# Editing a minibinder against a stress-response A/B barrel protein

The target was a stress-response A/B barrel domain-containing protein from Actinomycetes.

Target sequence: MFNHVGHLTLALGTTDDQVEAILSGLLALPGQIHGLVEAEVVRDAGLTDGNATLRFHMRFDSEEAWRVYGKHPAHVAVVTEHIAPVLGSKAFVQYDDAAVRRGFATTPE

Starting binder sequence: SKEEEREVAERFAKFLRKYLKDFSEEEIKELARELAKLLMEDASKEEVLDLLKRKGVTDENIVKIIIMVMMFR

The predicted pose of the binder on its target:
Amino acid sequence: MFNHVGHLTLALGTTDDQVEAILSGLLALPGQIHGLVEAEVVRDAGLTDGNATLRFHMRFDSEEAWRVYGKHPAHVAVVTEHIAPVLGSKAFVQYDDAAVRRGFATTPE
Amino acid sequence: SKEEEREVAERFAKFLRKYLKDFSEEEIKELARELAKLLMEDASKEEVLDLLKRKGVTDENIVKIIIMVMMFR
């Protein structure tokens, strides 16, 4: 599957309701956008100064589905209504599942 | 599609009305259509920036509009 992971740092003064609107808006997108199969969101735990405010992970059937998602009116609505008004900065990563590398606590013999 | 582009333009216009209070409704609609077209065409950040400067958008509002249009390309 194709993956789009983002960290959003929101502007000072962003309310809890504004954060919740972003999370809820993103979670609603798989029901509206073909090829977007899963959305996962989480608030940062607040343990370290300078952390992002929230993280999302969107999973797609294909890279093409991710390109369609970027222009889809439902996604644009979430961006224009909830994200753009409060966004300070973003950091994004896109990757295919096949590019993932894993390390384990114990190396088998 | 042209339907999706028109719908995107409507979303952009709603956003622009909030921040570009010195622009007329006709200016808002025209800018929204131009930005929606640039999004659909995968236009560069520089193309979007050039358009906004030509329209006389302030630096503060340019940042918000760039985020709105370019967040995912």

All structures and effects on binding described here are a prediction model's presumably reasonable guesses, and none was measured.

## Helix 1 and the target's helical surface

Trial 1, R11->Q, left predicted binding about the same. In the binder's first helix, R11 had rested on target V76 and A77 and formed a salt bridge with E81. Glutamine kept the A77 contact and hydrogen-bonded to target T80, so one polar interaction may have compensated for another. The edit was not kept.

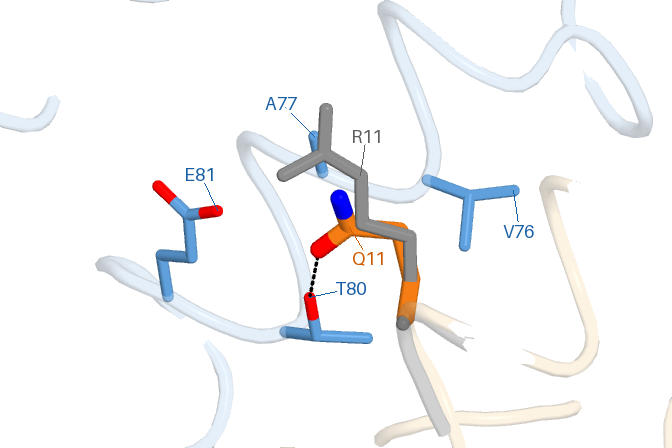
R11->Q near target V76, A77, T80 and E81, with the old side chain in gray, the new one in orange and target residues in blue. In every panel, a dashed line is a polar contact in that particular model; the text counts only contacts that most of the models share.

In trial 2, R11->H was predicted to bind better. Histidine retained only the contact with target A77, giving up V76 and the salt bridge to E81. These contacts do not explain the gain, though they suggest that the bridge was dispensable. The H11 design became the parent sequence, on which subsequent edits were made.

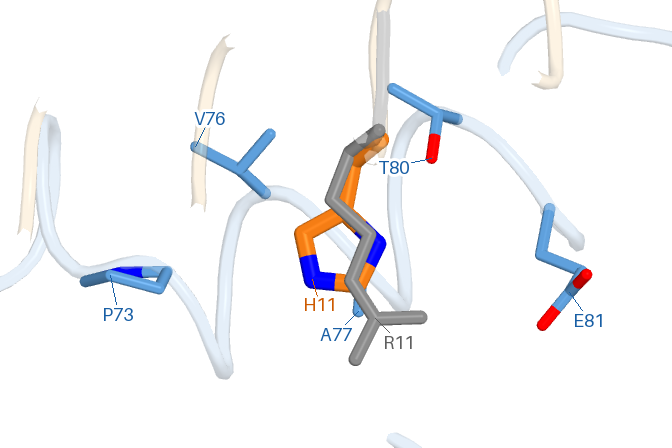
R11->H beside target P73, V76, A77, T80 and E81.

Trial 3, K14->E, was computed to be neutral. In the parent sequence, K14 on helix 1 formed a salt bridge with target E81, and glutamate put a like charge there instead. Repulsion would normally be a concern, but flexible side chains and surrounding water may soften it. K14 stayed.

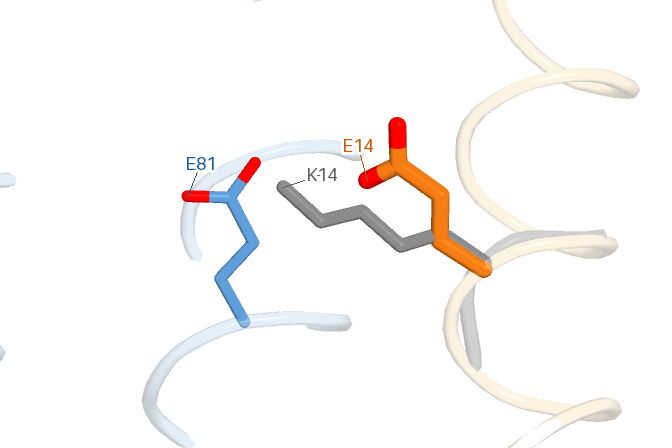
K14->E next to target E81.

With E7->Q in trial 4, the model saw no real change, and the edit was dropped. Both side chains lay against target P73 from helix 1. Proline offers a nonpolar ring with no charge to pair with, which probably made the acid unnecessary.

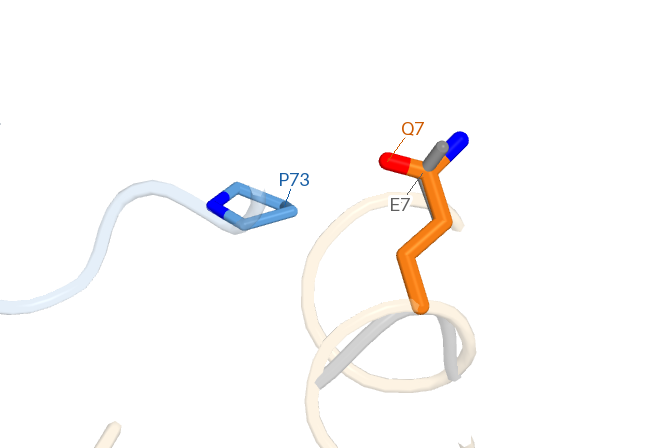
E7->Q alongside target P73.

## Helix 4 and its partners across the binding face

Trial 5, F72->K, was about as likely to bind as the parent sequence, by the model. F72, at the end of helix 4, had contacted target H4, Y69, G70 and H75, whereas lysine only grazed target R67 and K71. The binder shifted: its M68 met target L87 and made a backbone hydrogen bond to K90, and its V69 reached target V79. These additions may have offset the loss of the ring, of the K14 salt bridge, and of contacts from binder F15 to target P85 and binder I67 to target A84. The edit was not adopted.

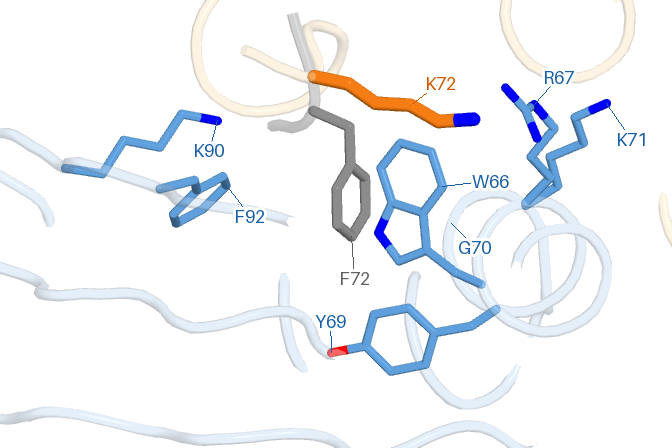
F72->K among target W66, R67, Y69, G70, K71, K90 and F92.

Trial 6 combined E4->L + F12->I + F72->H, for neither a predicted gain nor a loss. On helix 1, L4 still touched target P73, but I12 merely brushed V76, where phenylalanine had covered both V76 and T80. Binder H72 settled against target V79 and F92. Binder F15 and I67 lost contacts with the target's A84–P85 loop, while binder M68 and V69 gained others nearby, perhaps balancing the exchange. The parent sequence was retained.

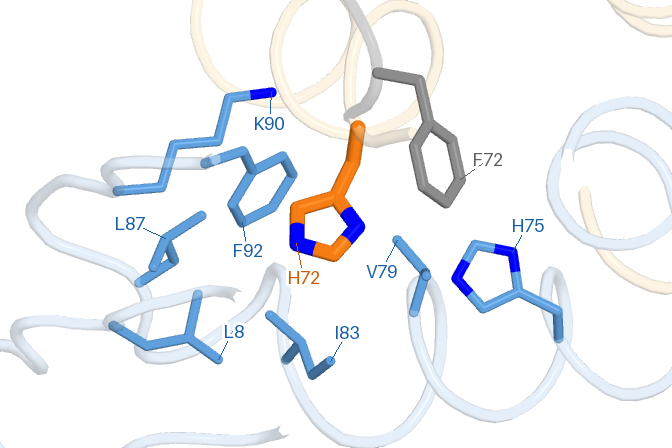
F72->H with target L8, H75, V79, I83, L87, K90 and F92.

In trial 7, Y19->W + L39->A + R73->E was computed to be unfavorable and was discarded. Position 19 on helix 1 hardly reached target P85 with either ring. On helix 2, alanine lost most of the contact that L39 had made with target K71, while the terminal E73 gained a backbone hydrogen bond to target H4. Binder F15, I67 and M68 parted from target P85, A84 and T80, respectively, although M68 and F72 found new partners. Lost packing is a plausible cause, but no single edit can be blamed.

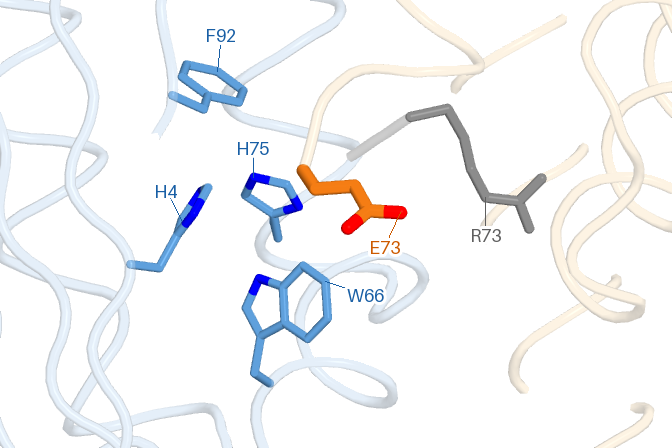
R73->E near target H4, W66, H75 and F92, with the old binder laid onto the new pose.

Trial 8, F12->V + F15->D + M71->K, brought a large predicted loss and was rejected. The model could no longer place the binder reliably, so there were no new contacts to interpret. Previously, F12 and F15 on helix 1 had covered target V76, T80, A84 and P85, and M71 on helix 4 had nestled among target V79, I83, L87 and F92. Burying a charge costs it its surrounding water, so putting aspartate and lysine against these largely nonpolar surfaces, while also shrinking F12, probably undermined the interface.

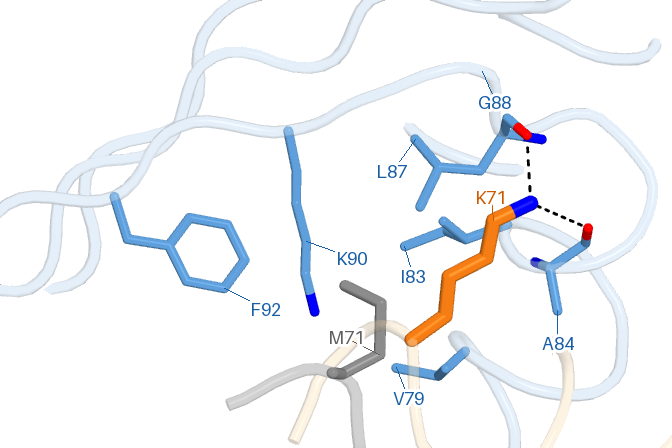
M71->K with target V79, I83, A84, L87, G88, K90 and F92.

Predicted binding held steady in trial 9, with E7->Q + K21->L + K45->E. Q7 again leaned on target P73. Binder positions 21, in a loop, and 45, in helix 3, had no consistent contact with the target before or after, which likely explains why such marked chemical changes mattered so little. None was carried forward.

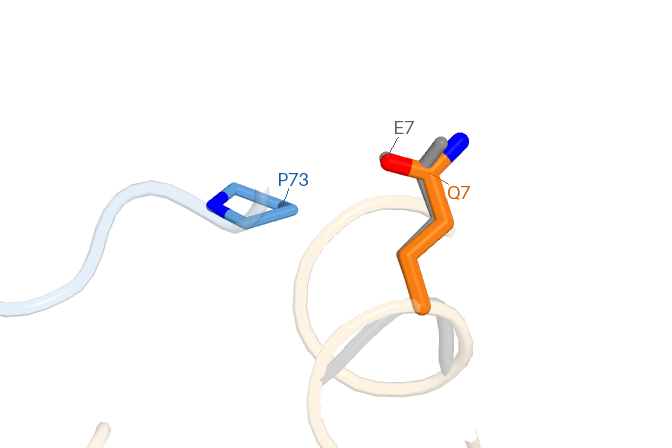
E7->Q beside target P73.

Trial 10, E7->F + M71->V + F72->I, made the design far less likely to bind, by the model. F7 preserved the contact with target P73, but helix 4 changed substantially. Short, branched V71 only skimmed target K90, losing methionine's backbone hydrogen bond to that residue and its packing against V79, I83, L87 and F92. Binder I72 took up target V79, K90 and F92, and H11 replaced K14 as the partner of target E81. Insufficient reach at position 71 is a reasonable reading, though that edit was not tested alone. The set was discarded.

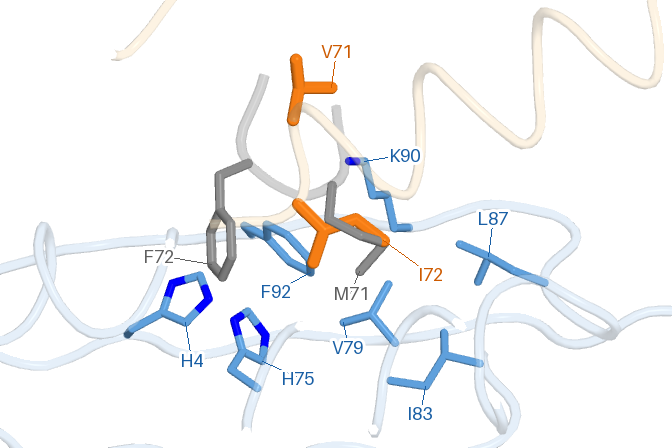
M71->V + F72->I among target H4, H75, V79, I83, L87, K90 and F92.

## Helix 1 side chains and binder position 71

Trial 11, E4->K, made no appreciable difference to predicted binding and was not kept. Near the start of helix 1, lysine lay against target P73 just as glutamate had. Tolerance of a charge reversal suggests that this contact relied on the carbon portion of the side chain.

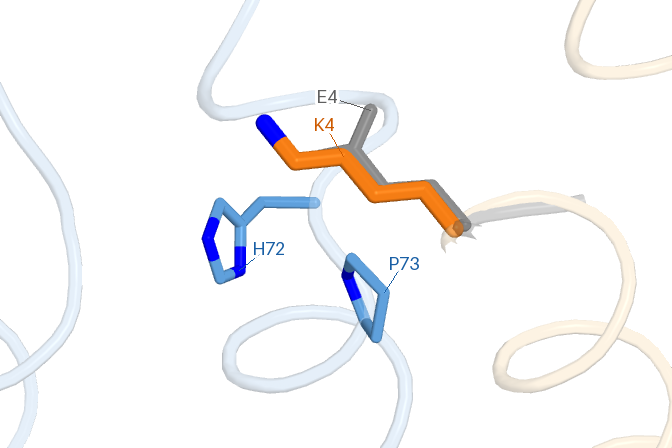
E4->K near target H72 and P73.

In trial 12, H11->F + K14->H + M71->W improved the modelled interface. F11 spread across target P73, V76, A77 and E81, where histidine had touched only A77, while H14 lost the salt bridge to E81. W71 kept the backbone hydrogen bond to target K90 but showed none of methionine's packing in this pose. Binder M68 moved from target T80 to L87 and K90, binder V69 gained target V79, and some contact with the A84–P85 loop disappeared. The broader ring contact at position 11 or the rearranged helix 4 contacts may have helped, but their effects cannot be separated. All three edits entered the parent sequence.

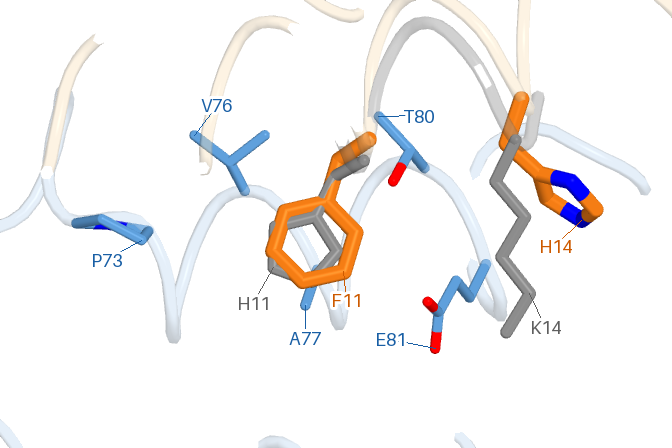
H11->F + K14->H facing target P73, V76, A77, T80 and E81.

Trial 13, V8->Y + F11->T + F15->M, was predicted to bind far worse. All three edits lay on helix 1. Y8 hydrogen-bonded to the backbone of target K71 but gave up valine's contact with V76. T11 touched target A77 and T80, and M15 held T80 while losing A84. The unedited binder F12 also came away from target V76 and T80, and binder M40 stopped packing against target K71. Enlarging one side chain while removing two rings may have spoiled the fit of the whole helical face. The parent sequence stood.

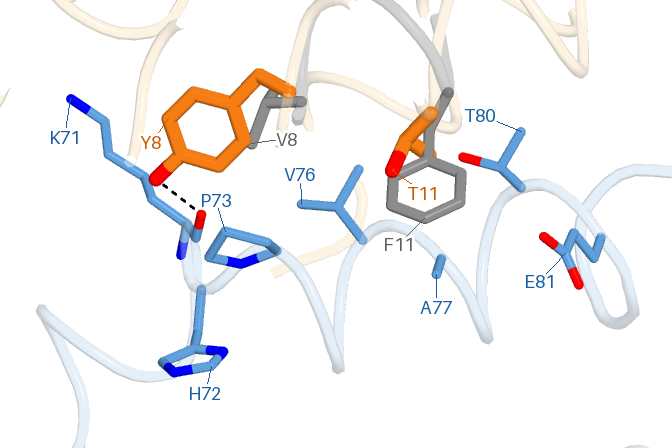
V8->Y + F11->T along target K71, H72, P73, V76, A77, T80 and E81.

Trial 14, E4->D + F11->H + D59->E, gave a predicted gain and became the parent sequence. D4 kept the contact with target P73, H11 lay on target V76, A77 and T80, and position 59 on helix 4 remained without a lasting target contact. The binder shifted, bringing its F15, I67 and M68 onto target P85, L87 and T80, respectively, at the cost of other contacts from L39 and M68.

In this design, W71 sat among target L8, F56, V79, I83, L87, K90 and F92 and hydrogen-bonded to H75. Tryptophan suits such a pocket, since its broad ring covers nonpolar surface and its NH can donate a hydrogen bond. The gain may have come from the new seating, though which edit caused it is unknown.

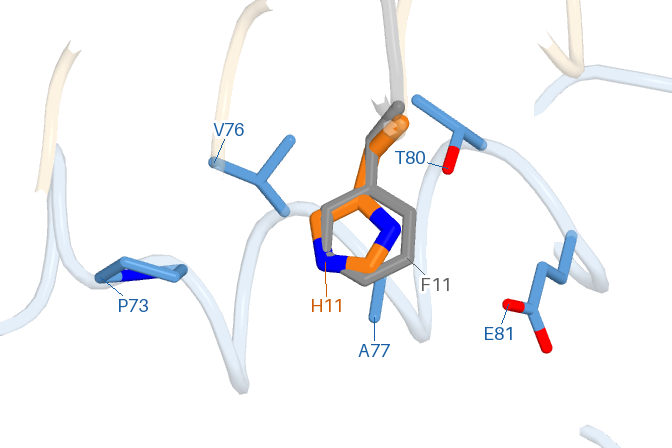
F11->H against target P73, V76, A77, T80 and E81.

## Around target K71 and the pocket beside F92

The edits of trial 15, E7->G + K18->R + M40->D, were computed to be unfavorable. On helix 1, glycine lost the contact with target P73, while R18 made firmer contact with target P85. On helix 2, M40 had packed against target K71 and formed a backbone hydrogen bond to it; aspartate scarcely reached that lysine despite its opposite charge, and binder L39 took over both interactions. Binder V8 also left P73. Lost packing and glycine's tendency to loosen helices could each have contributed, and the edits were dropped.

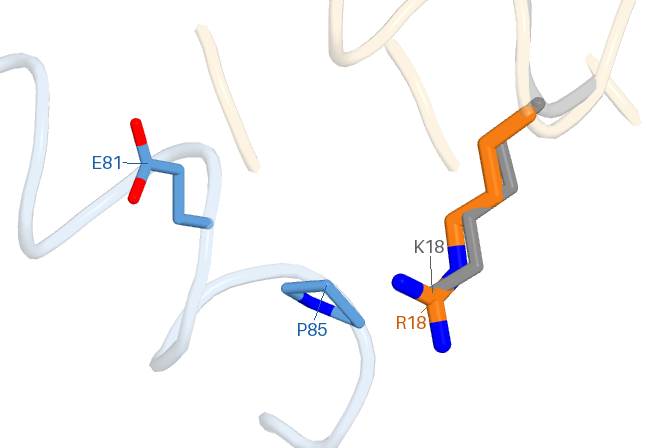
K18->R near target E81 and P85.

With H11->R + E59->D + W71->M in trial 16, the modelled interface deteriorated sharply. R11 regained its salt bridge to target E81 but left T80, and D59 had no stable target partner. M71 occupied much of the pocket and made a backbone hydrogen bond to target K90, yet lacked tryptophan's packing on F56 and K90 and its hydrogen bond to H75. Binder M70 also lost its backbone bond to K90. A less fully occupied pocket may explain the loss, but arginine had already fared worse than histidine at position 11 and may share the blame. The parent sequence was unchanged.

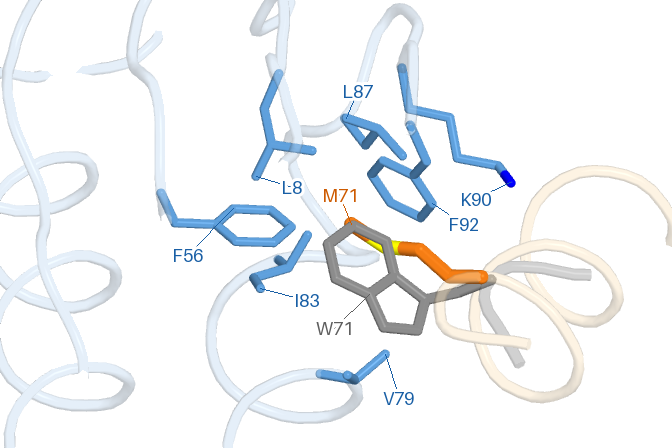
W71->M among target L8, F56, V79, I83, L87, K90 and F92.

Trial 17, E7->L, was predicted to bind about equally well and was not retained. Leucine rested on target P73, as glutamate and glutamine had. A more hydrophobic side chain apparently had little to gain from this small contact on helix 1.

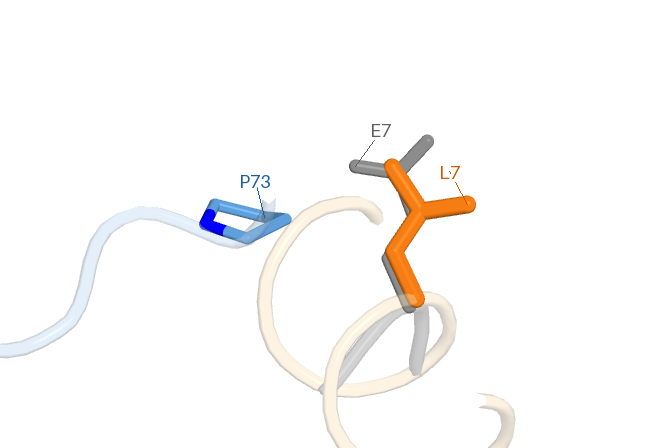
E7->L next to target P73.

In trial 18, D4->I + M40->Y + W71->M was computed to be strongly unfavorable and was set aside. I4 still met target P73, and Y40 lay against target K71 and hydrogen-bonded to its backbone. Binder M71 kept most of the pocket contacts but again missed target F56 and the hydrogen bond to H75. A second large loss involving W71->M, this time with H11 intact, pointed toward a role for tryptophan, although the accompanying edits prevent a firm assignment.

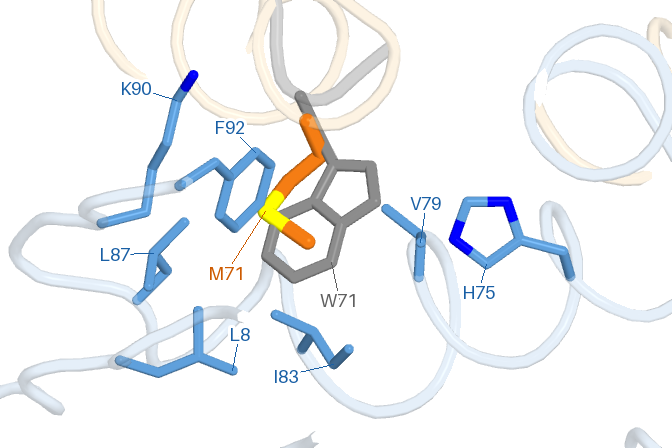
W71->M with target L8, H75, V79, I83, L87, K90 and F92.

Trial 19, F15->Y + M40->A + F72->M, left the design less likely to bind, by the model. Y15 preserved the contacts with target T80, A84 and P85. A40 kept the backbone hydrogen bond to target K71 but lost its packing there, which binder L39 picked up. M72 held target V76 and V79 while exchanging H75 for G70, and binder I67 separated from target L87. Less side-chain surface at positions 40 and 72 may have weakened the modelled fit, though a cost from tyrosine's hydroxyl cannot be excluded. These edits were not kept.

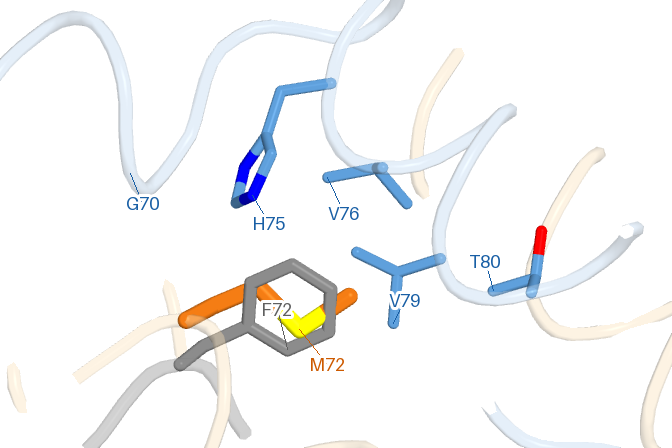
F72->M near target G70, H75, V76, V79 and T80.

## The whole interface

The best design came from trial 14 and was predicted to bind far better than the starting binder, with a confidently modelled interface. Its net edits were E4->D + R11->H + K14->H + D59->E + M71->W.

Final binder sequence: SKEDEREVAEHFAHFLRKYLKDFSEEEIKELARELAKLLMEDASKEEVLDLLKRKGVTEENIVKIIIMVMWFR

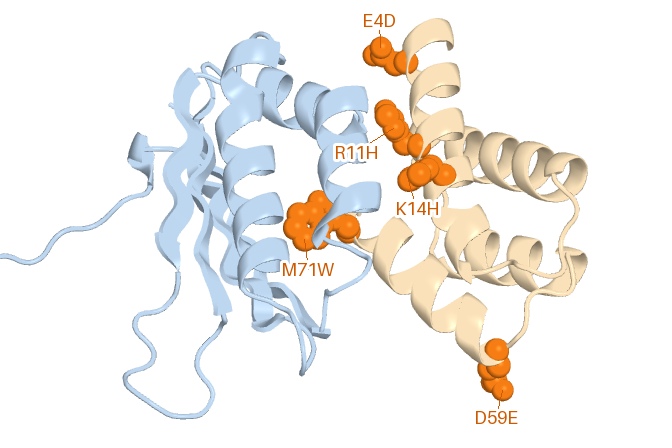
The whole final complex, with the target in pale blue, the binder in pale orange and side chains that differ from the start as orange spheres.

The predictions favored a largely nonpolar binding face built from helices 1 and 4. At binder position 71 they pointed to tryptophan, large enough to reach target F56 in the pocket lined by L8, V79, I83, L87 and F92, and able to hydrogen-bond to H75. Hydrophobic binder residues I67, M68 and F72 surrounded it, and the backbone of M70 bonded to target K90.

On helix 1, the favored design placed a compact V8 and aromatic F12 and F15 along the target surface from P73 to P85. Histidine in place of arginine at binder position 11 was the only predicted gain traced to a single edit. Binder M40 and D42 engaged target K71, the first through packing and a backbone hydrogen bond, the second through a salt bridge. Binder positions 4, 7 and 14 tolerated changes of charge.

The warnings all came from combined edits. The predictions disfavored designs that put charges at binder positions 15 and 71, shrank position 71, cut back the side chains at 39 or 40, or enlarged position 8 while stripping rings from helix 1. Overall, they favored well-fitted nonpolar and aromatic surfaces over additional charge pairs.